# Substitutions in a minibinder against 7,8-dihydroneopterin aldolase

The binder covers a patch of 7,8-dihydroneopterin aldolase from Chitinophagaceae where a short helix meets neighbouring strands and loops. The helix presents glutamate, threonine and valine side chains, while the strands and loops add aromatic rings, proline, asparagine and exposed backbone groups.

Target sequence: MYSIHLNNCRFYAFHGMHEEETTVGAPFEVSLRADFEVESAIKSLKETINYVEVFDCVRSHFGRAVPLLETLARQIVDDVYQLDPRIRKIEINIVKLNPPIAGFTGTIGVSYAKTF

Starting sequence of the 66-residue helical minibinder: SPDAREVARVAALLARALDRSDNVKATTQAFPQDFWNRHQDNLAMVDRFQEAVRRVLREHRRRMAQ

Predicted structure:
């Protein structure tokens, strides 16, 4: 079983519930792993997952703000699965790097995994 | 610095866009995507711009209250 990785992809977006989150925005960092099955050793682009399509799918979710990162993670995972039926598992990690929360100096993130 | 001047220029464009808009949230979310596409890996530029946007929004809110 092979895996493809999108590692540390950066997007500026407006996900969140607080007004500053949805008006000022924040940088996000996304990592995704998709595990997939093929019958033989990979020799061509048709035999692997199209990681450009995966990236474009992920990127599109950062153009439309949602209140909860858990919802965002699930929506991305479900949409990425629709790209290729050979996918058996997706893991995603989403981090908001500079959350505009008073008194908070860290980062906020979610992880989600789904087996198909 | 060149970075501070670029942030100030983009912030001024945002302020003008807000003056023409009835929807603050939609305006800030759509603007300035080109700036983010160029600078999203540069945390110092991100921090400068976030602060500039806060200032623009505070001033806009103050003007609307008058």

In the starting design, binder helix 2 hydrogen bonds to the backbone of target Thr22 and Thr23 and lies against target Tyr12 and Phe14. Binder helix 3 runs from target Tyr12 and Pro27, past Asn98 and Gly25, to Val24, Thr23 and Glu20.

Every structure and effect reported here is a computed prediction rather than a measurement. Each mutant is compared with its parent, the best design up to that point, and all substitutions are in the binder.

## D34S

Binder Asp34, in helix 2, has no consistent contact with the target. Its replacement by serine is predicted to be tolerated, and the parent is retained. Ser34 likewise stays clear of the target, although binder Leu43 now touches target Leu97. The negative charge at position 34 appears dispensable.

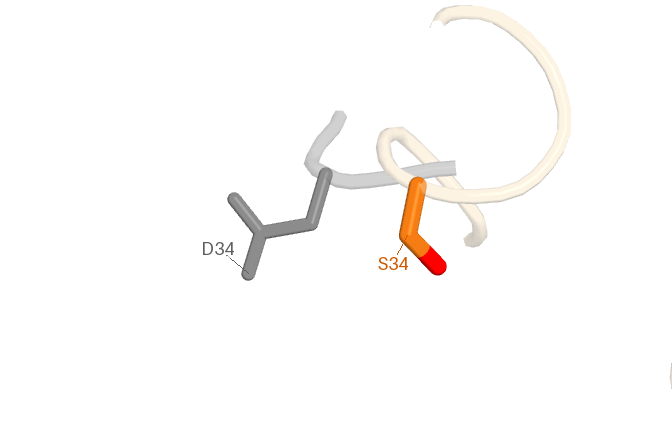
D34S, with the old side chain in gray and the new one in orange; target residues, blue in the close-ups, are too distant to be drawn here. Throughout, dashed lines are the polar contacts of just the one model drawn; the discussion ignores those that don't recur across predictions.

## L43K+R54Q

Both substitutions lie in helix 3, where binder Leu43 grazes target Arg10 and binder Arg54 forms a salt bridge with target Glu20. Computed binding goes down, and the pair is discarded. The mutant cannot be placed reliably on the target. A lysine near Arg10 could be repelled, and glutamine cannot form an ion pair with Glu20, but the two effects are not separated here.

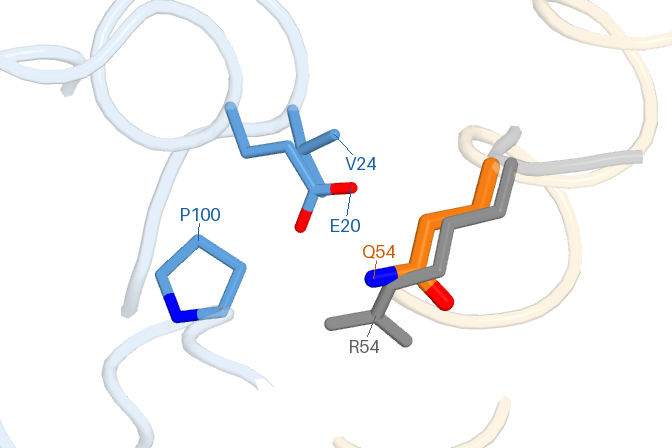
R54Q, shown with target Glu20, Val24 and Pro100.

## Q40P

Binder Gln40 sits in the loop between helices 2 and 3, in marginal contact with target Arg10. With proline in its place, computed binding is essentially unchanged, so the parent stays. Pro40 brushes the same arginine, and binder Phe49 gains a contact with target Tyr12. The loop can probably accommodate the restricted backbone of proline.

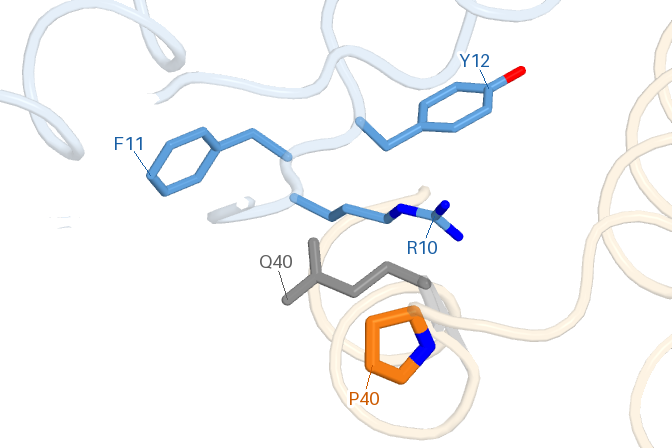
Q40P, shown with target Arg10, Phe11 and Tyr12.

## Q50E

Binder Gln50, in helix 3, rests on target Val24 and hydrogen bonds to target Asn98 and the Gly25 backbone. Glutamate, similar in shape but negatively charged, is predicted to be severely damaging and is not kept. No dependable bound arrangement emerges. The glutamine amide can donate hydrogen bonds whereas a carboxylate only accepts them, so the likely cost is a lost donor together with a poorly compensated charge in the interface.

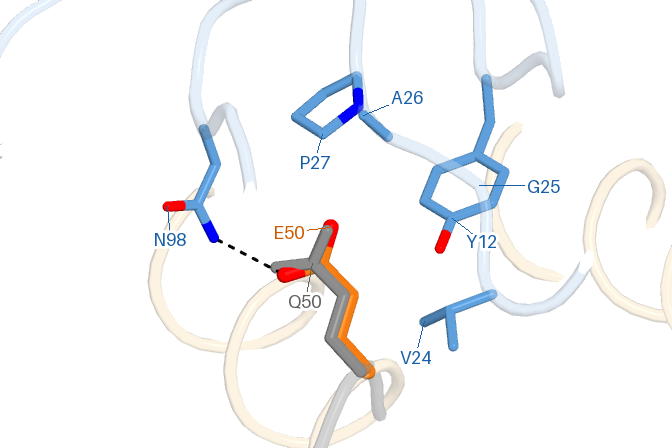
Q50E among target Tyr12, Val24, Gly25, Ala26, Pro27 and Asn98.

## L43P

Proline replaces binder Leu43, which lies early in helix 3 and only skims target Arg10. The substitution is predicted to be tolerated, without displacing the parent. Pro43 makes no persistent target contact, suggesting that the leucine contributes little in this parent. Proline is also generally easier to fit near the start of a helix than in its middle.

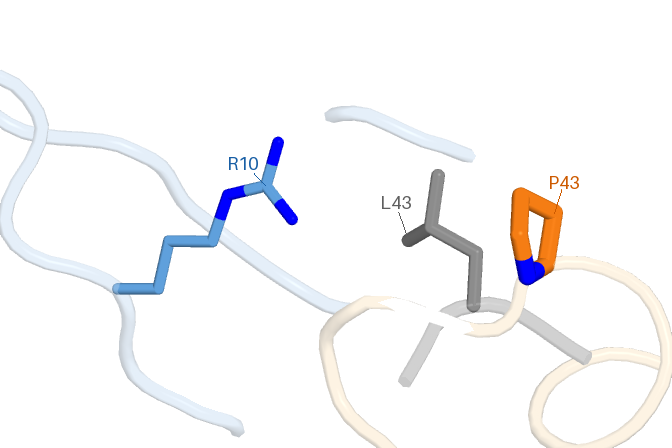
L43P beside target Arg10.

## Q29R+V46I

Binder Gln29, in helix 2, lies against target Phe14 and hydrogen bonds to the target Thr22 backbone. Binder Val46, in helix 3, contacts target Tyr12 and Pro27. When they become arginine and isoleucine, computed binding goes down sharply, and neither is carried forward. The mutant's position on the target is uncertain. Arginine may disrupt the backbone hydrogen bond, or the extra carbon of isoleucine may crowd the target rings; this mutant cannot distinguish the two.

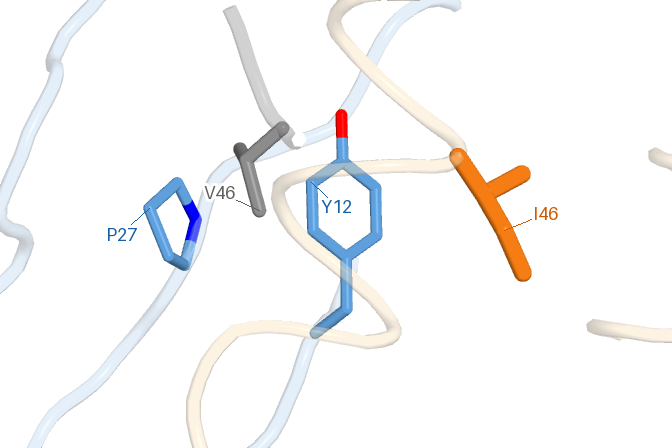
V46I laid onto the parent's pose, with target Tyr12 and Pro27.

## R54T

Threonine replaces binder Arg54, the salt-bridge partner of target Glu20. This substitution is predicted to be advantageous, and the mutant becomes the parent.

Thr54 makes only glancing contact with target Glu20 and Val24. Elsewhere, binder Lys25 gains a hydrogen bond to target Thr22, and binder Leu43 meets target Pro27. Binder Thr28 trades its hydrogen bond to the target Thr23 backbone for packing on that residue, and binder Asp47 loses its hydrogen bond to target Asn98. The gain may reflect this wider resettling, since the threonine's own contacts do not explain it.

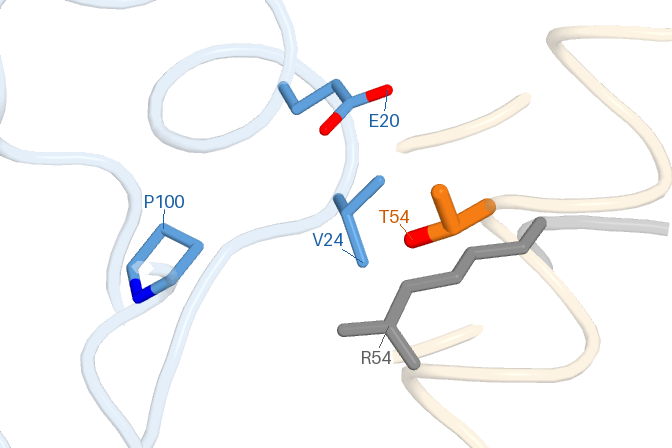
R54T, shown with target Glu20, Val24 and Pro100.

## Q50M

In the new parent, binder Gln50 still contacts target Val24 and hydrogen bonds to target Asn98 and the Gly25 backbone. Methionine here is predicted to be strongly damaging, and the R54T parent is retained. The mutant has no well-defined placement on the target. Methionine has a similar length to glutamine but, like glutamate, lacks a side-chain donor, which supports the inference that filling this space is not enough.

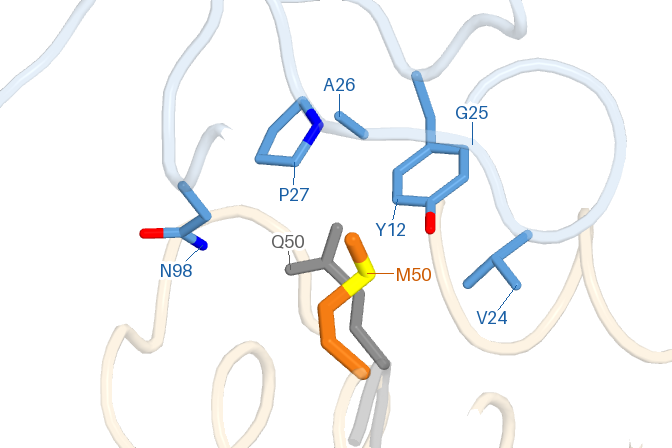
Q50M laid onto the parent's pose, with target Tyr12, Val24, Gly25, Ala26, Pro27 and Asn98.

## Q29M

Binder Gln29, which spans target Phe14 and the Thr22 backbone, is now changed on its own, to methionine. Computed binding goes down by a large margin, so glutamine stays. The modelled complex is too uncertain for new contacts to be assigned. Methionine could in principle lie against an aromatic ring, so the missing backbone hydrogen bond is the more likely cause. Loss of this glutamine could also account for Q29R+V46I, although V46I remains untested alone.

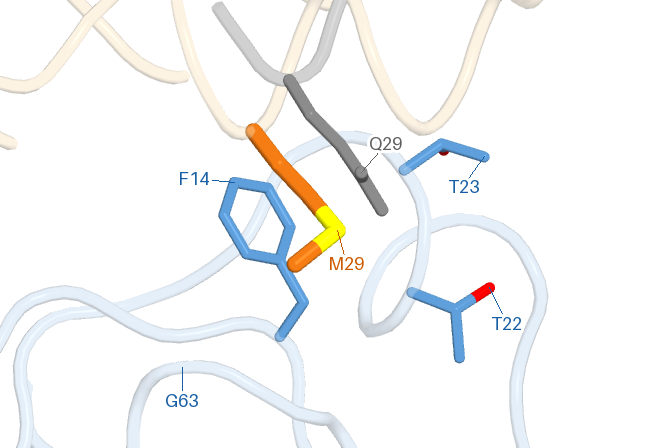
Q29M, shown with target Phe14, Thr22, Thr23 and Gly63.

## V10T+T54R

Binder Val10, in helix 1, has no regular target contact and becomes threonine. Binder Thr54, which grazes target Glu20 and Val24, reverts to arginine. Computed binding goes up, and this mutant takes over as the parent.

Arg54 restores the salt bridge to target Glu20 and packs against both Glu20 and Pro100, while Thr10 remains outside the interface. Binder Val46 loses contact with target Pro27, as does binder Leu57 with target Thr23. The mutant differs from the starting design only by V10T, which points to a benefit from Thr10. Any such effect is presumably indirect, and the contacts do not reveal its cause.

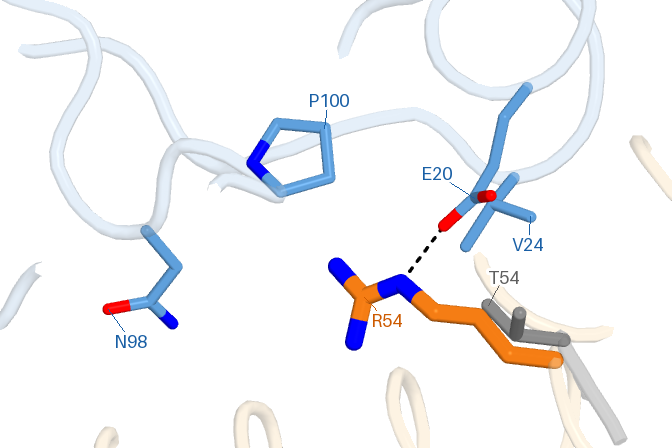
T54R, shown with target Glu20, Val24, Asn98 and Pro100.

## Q50R

Arginine replaces binder Gln50, the partner of target Val24, Gly25 and Asn98. It is predicted to be tolerated, and the parent is unchanged.

Arg50 lies against target Tyr12, Val24, Ala26 and Pro27 and hydrogen bonds to the backbones of target Gly25 and Asn98. Binder Asp47 regains its hydrogen bond to target Asn98, while binder Arg54 leaves target Pro100. Arginine shares with glutamine the ability to donate hydrogen bonds, which plausibly explains why these two suit a site that glutamate and methionine do not.

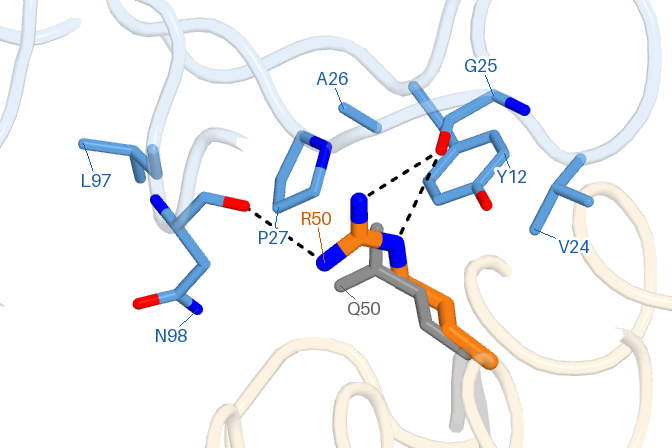
Q50R among target Tyr12, Val24, Gly25, Ala26, Pro27, Leu97 and Asn98.

## P32M

Binder Pro32 lies within helix 2 and contacts target Tyr12. Methionine at this position is predicted to be advantageous and joins V10T in the parent.

Met32 keeps the Tyr12 contact and extends to target Phe14 and Val24. Packing is lost between binder Gln29 and target Thr23, and between binder Val53 and target Val24. The flexible nonpolar side chain probably covers this hydrophobic patch more fully, and removing a proline may also steady the helix.

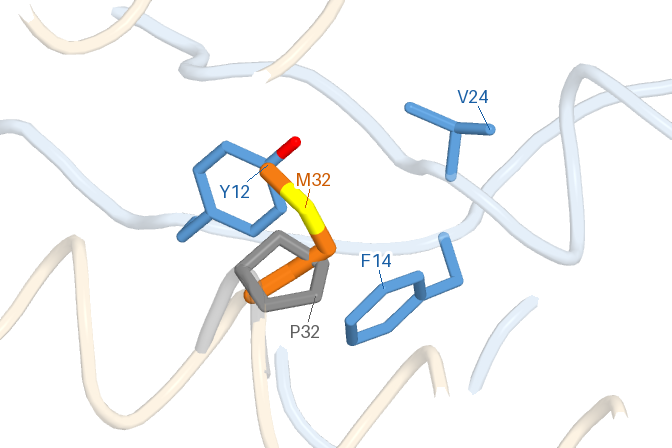
P32M, shown with target Tyr12, Phe14 and Val24.

## Q33V

Binder Gln33, the next residue in helix 2, lightly touches target Tyr12 and Phe14. With valine there, computed binding holds level, and the substitution is not adopted. Val33 packs against Phe14, while binder Trp36 loses its contact with target Phe11. The two changes may offset each other, or both may be minor.

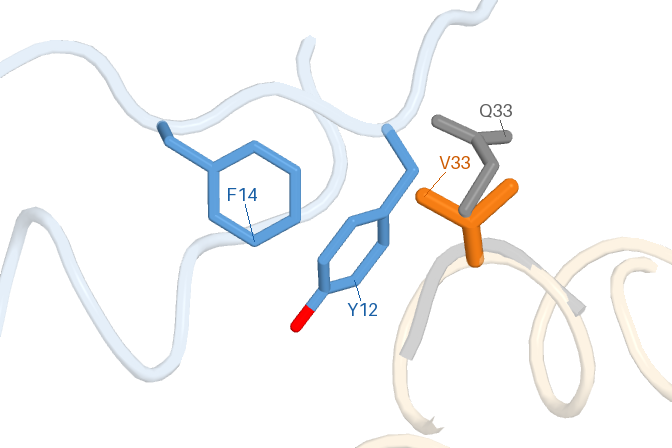
Q33V beside target Tyr12 and Phe14.

## M32V

The shorter, branched valine replaces binder Met32, which covers target Tyr12, Phe14 and Val24. This change is predicted to be tolerated, and the parent keeps methionine. Val32 retains both aromatic contacts, and binder Val53 and Arg54 take over the packing on target Val24. The earlier gain over proline therefore seems to come from reaching Phe14 or from a more regular helix, neither of which requires methionine itself.

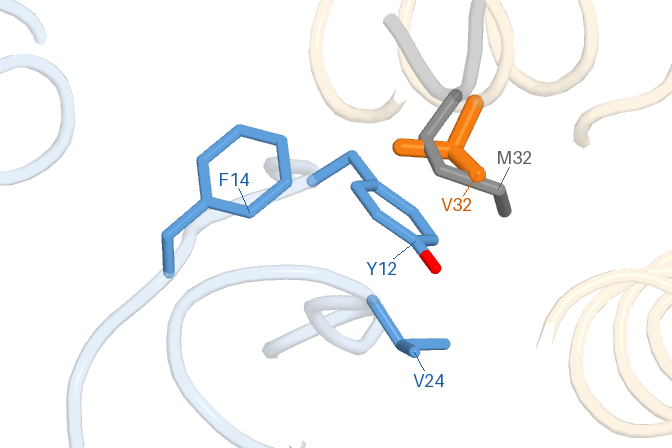
M32V, shown with target Tyr12, Phe14 and Val24.

## Q33E

Glutamate introduces a negative charge at binder Gln33, on the fringe of target Tyr12 and Phe14. Computed binding scarcely moves, and the parent stands. Glu33 rests against Phe14, perhaps through its methylene groups, with the carboxylate left in solvent. The contrast with Q50E suggests that the cost of this exchange depends on whether the amide is hydrogen bonded to the target.

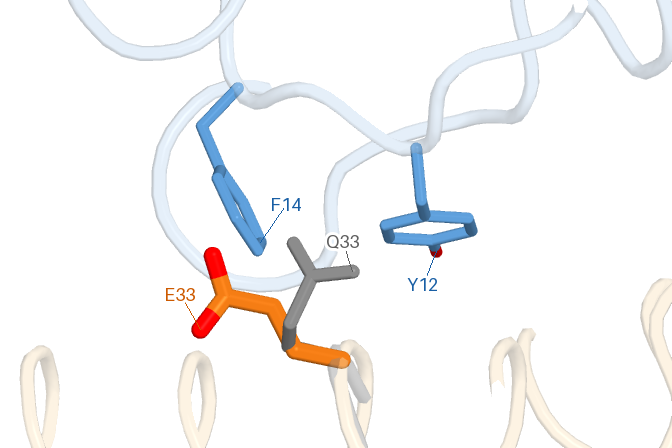
Q33E beside target Tyr12 and Phe14.

## D47N

Binder Asp47, in helix 3, leans on target Asn98 in this parent. Its neutral counterpart, asparagine, is predicted to be tolerated but is not carried forward. Asn47 makes the same contact, so the charge probably matters little here.

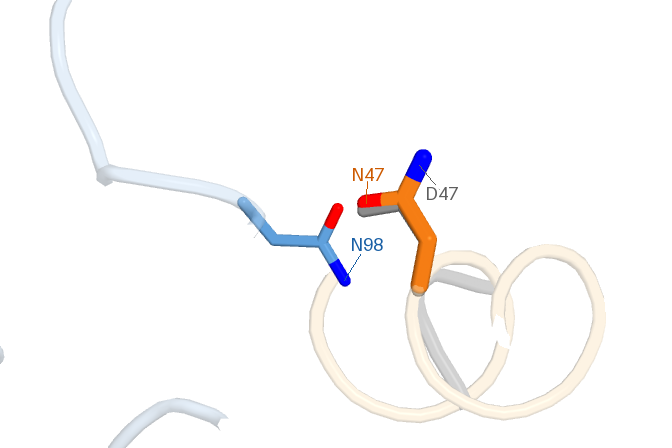
D47N beside target Asn98.

## R54I

Isoleucine replaces binder Arg54, which both packs against target Glu20 and pairs with its charge. Computed binding stays about the same, and arginine remains in the parent.

Ile54 contacts target Glu20 and Pro100, and binder Arg58, one helical turn along, takes up the salt bridge. Binder Gln50 adds a hydrogen bond to the target Asn98 backbone, and binder Val53 returns to target Val24. Neighbouring residues thus appear able to compensate for the lost arginine.

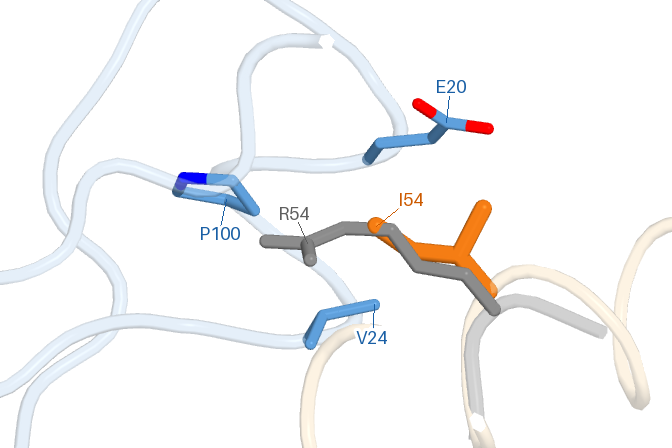
R54I, shown with target Glu20, Val24 and Pro100.

## K25F

Binder Lys25, in helix 2, forms a salt bridge with target Glu19, hydrogen bonds to target Thr22 and lies along Thr22 and Thr23. Phenylalanine is predicted to be tolerated, leaving the parent in place.

Phe25 keeps the packing on both threonines but neither polar interaction. The backbone of binder Leu43 gains a hydrogen bond to target Asn98, and binder Val53 contacts target Val24. The lysine's polar interactions may be worth little in competition with water, or the new contacts may balance their loss.

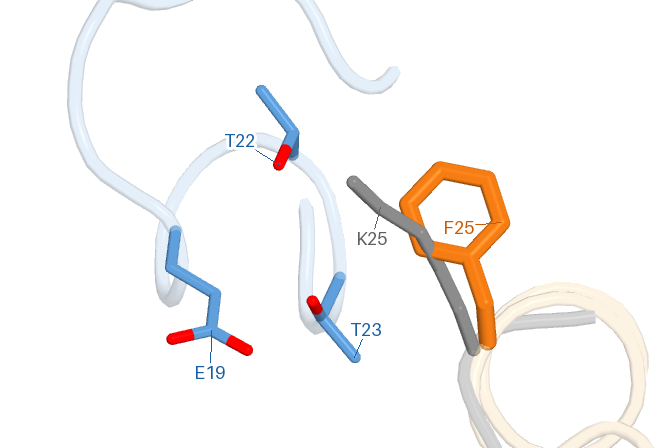
K25F, shown with target Glu19, Thr22 and Thr23.

## The V10T+P32M design

The best design overall carries V10T+P32M, with binder position 54 back at its original arginine. Its computed binding is far above that of the starting design, and its interface is predicted with confidence.

Final sequence: SPDAREVARTAALLARALDRSDNVKATTQAFMQDFWNRHQDNLAMVDRFQEAVRRVLREHRRRMAQ

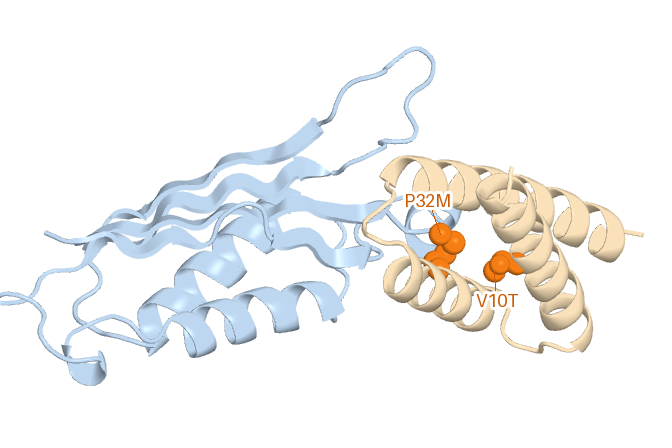
The whole final complex, with the target in pale blue, the binder in pale orange and the side chains changed by V10T+P32M as orange spheres.

## What the target asks of a binder

The predictions favor two polar anchors that hydrogen bond to the target backbone. At binder position 29 they favor glutamine, which reaches target Thr22 while lying against Phe14. At binder position 50 they favor a hydrogen-bond donor, glutamine or arginine, facing target Gly25 and Asn98. They also favor methionine or valine at binder position 32, covering target Tyr12 and Phe14, and threonine at binder position 10, for reasons the contacts leave open. Binder Trp36 spreads over target Arg10, Phe11, Tyr12 and Pro27, but its importance is untested.

The surrounding positions are more permissive. Binder residues 25, 33, 34, 40, 43 and 47 each accept at least one substitution with little predicted effect, and position 54 accommodates arginine, threonine or isoleucine in the parents examined. An added contact or salt bridge at these sites does not reliably raise computed binding.

The predictions argue against glutamate or methionine at binder position 50, methionine at 29 and a return to proline at 32. They also disfavor Q29R+V46I and L43K+R54Q as pairs. Above all, they favor preserving the hydrogen bonds of the two anchors while covering the target's aromatic patch with a nonpolar side chain.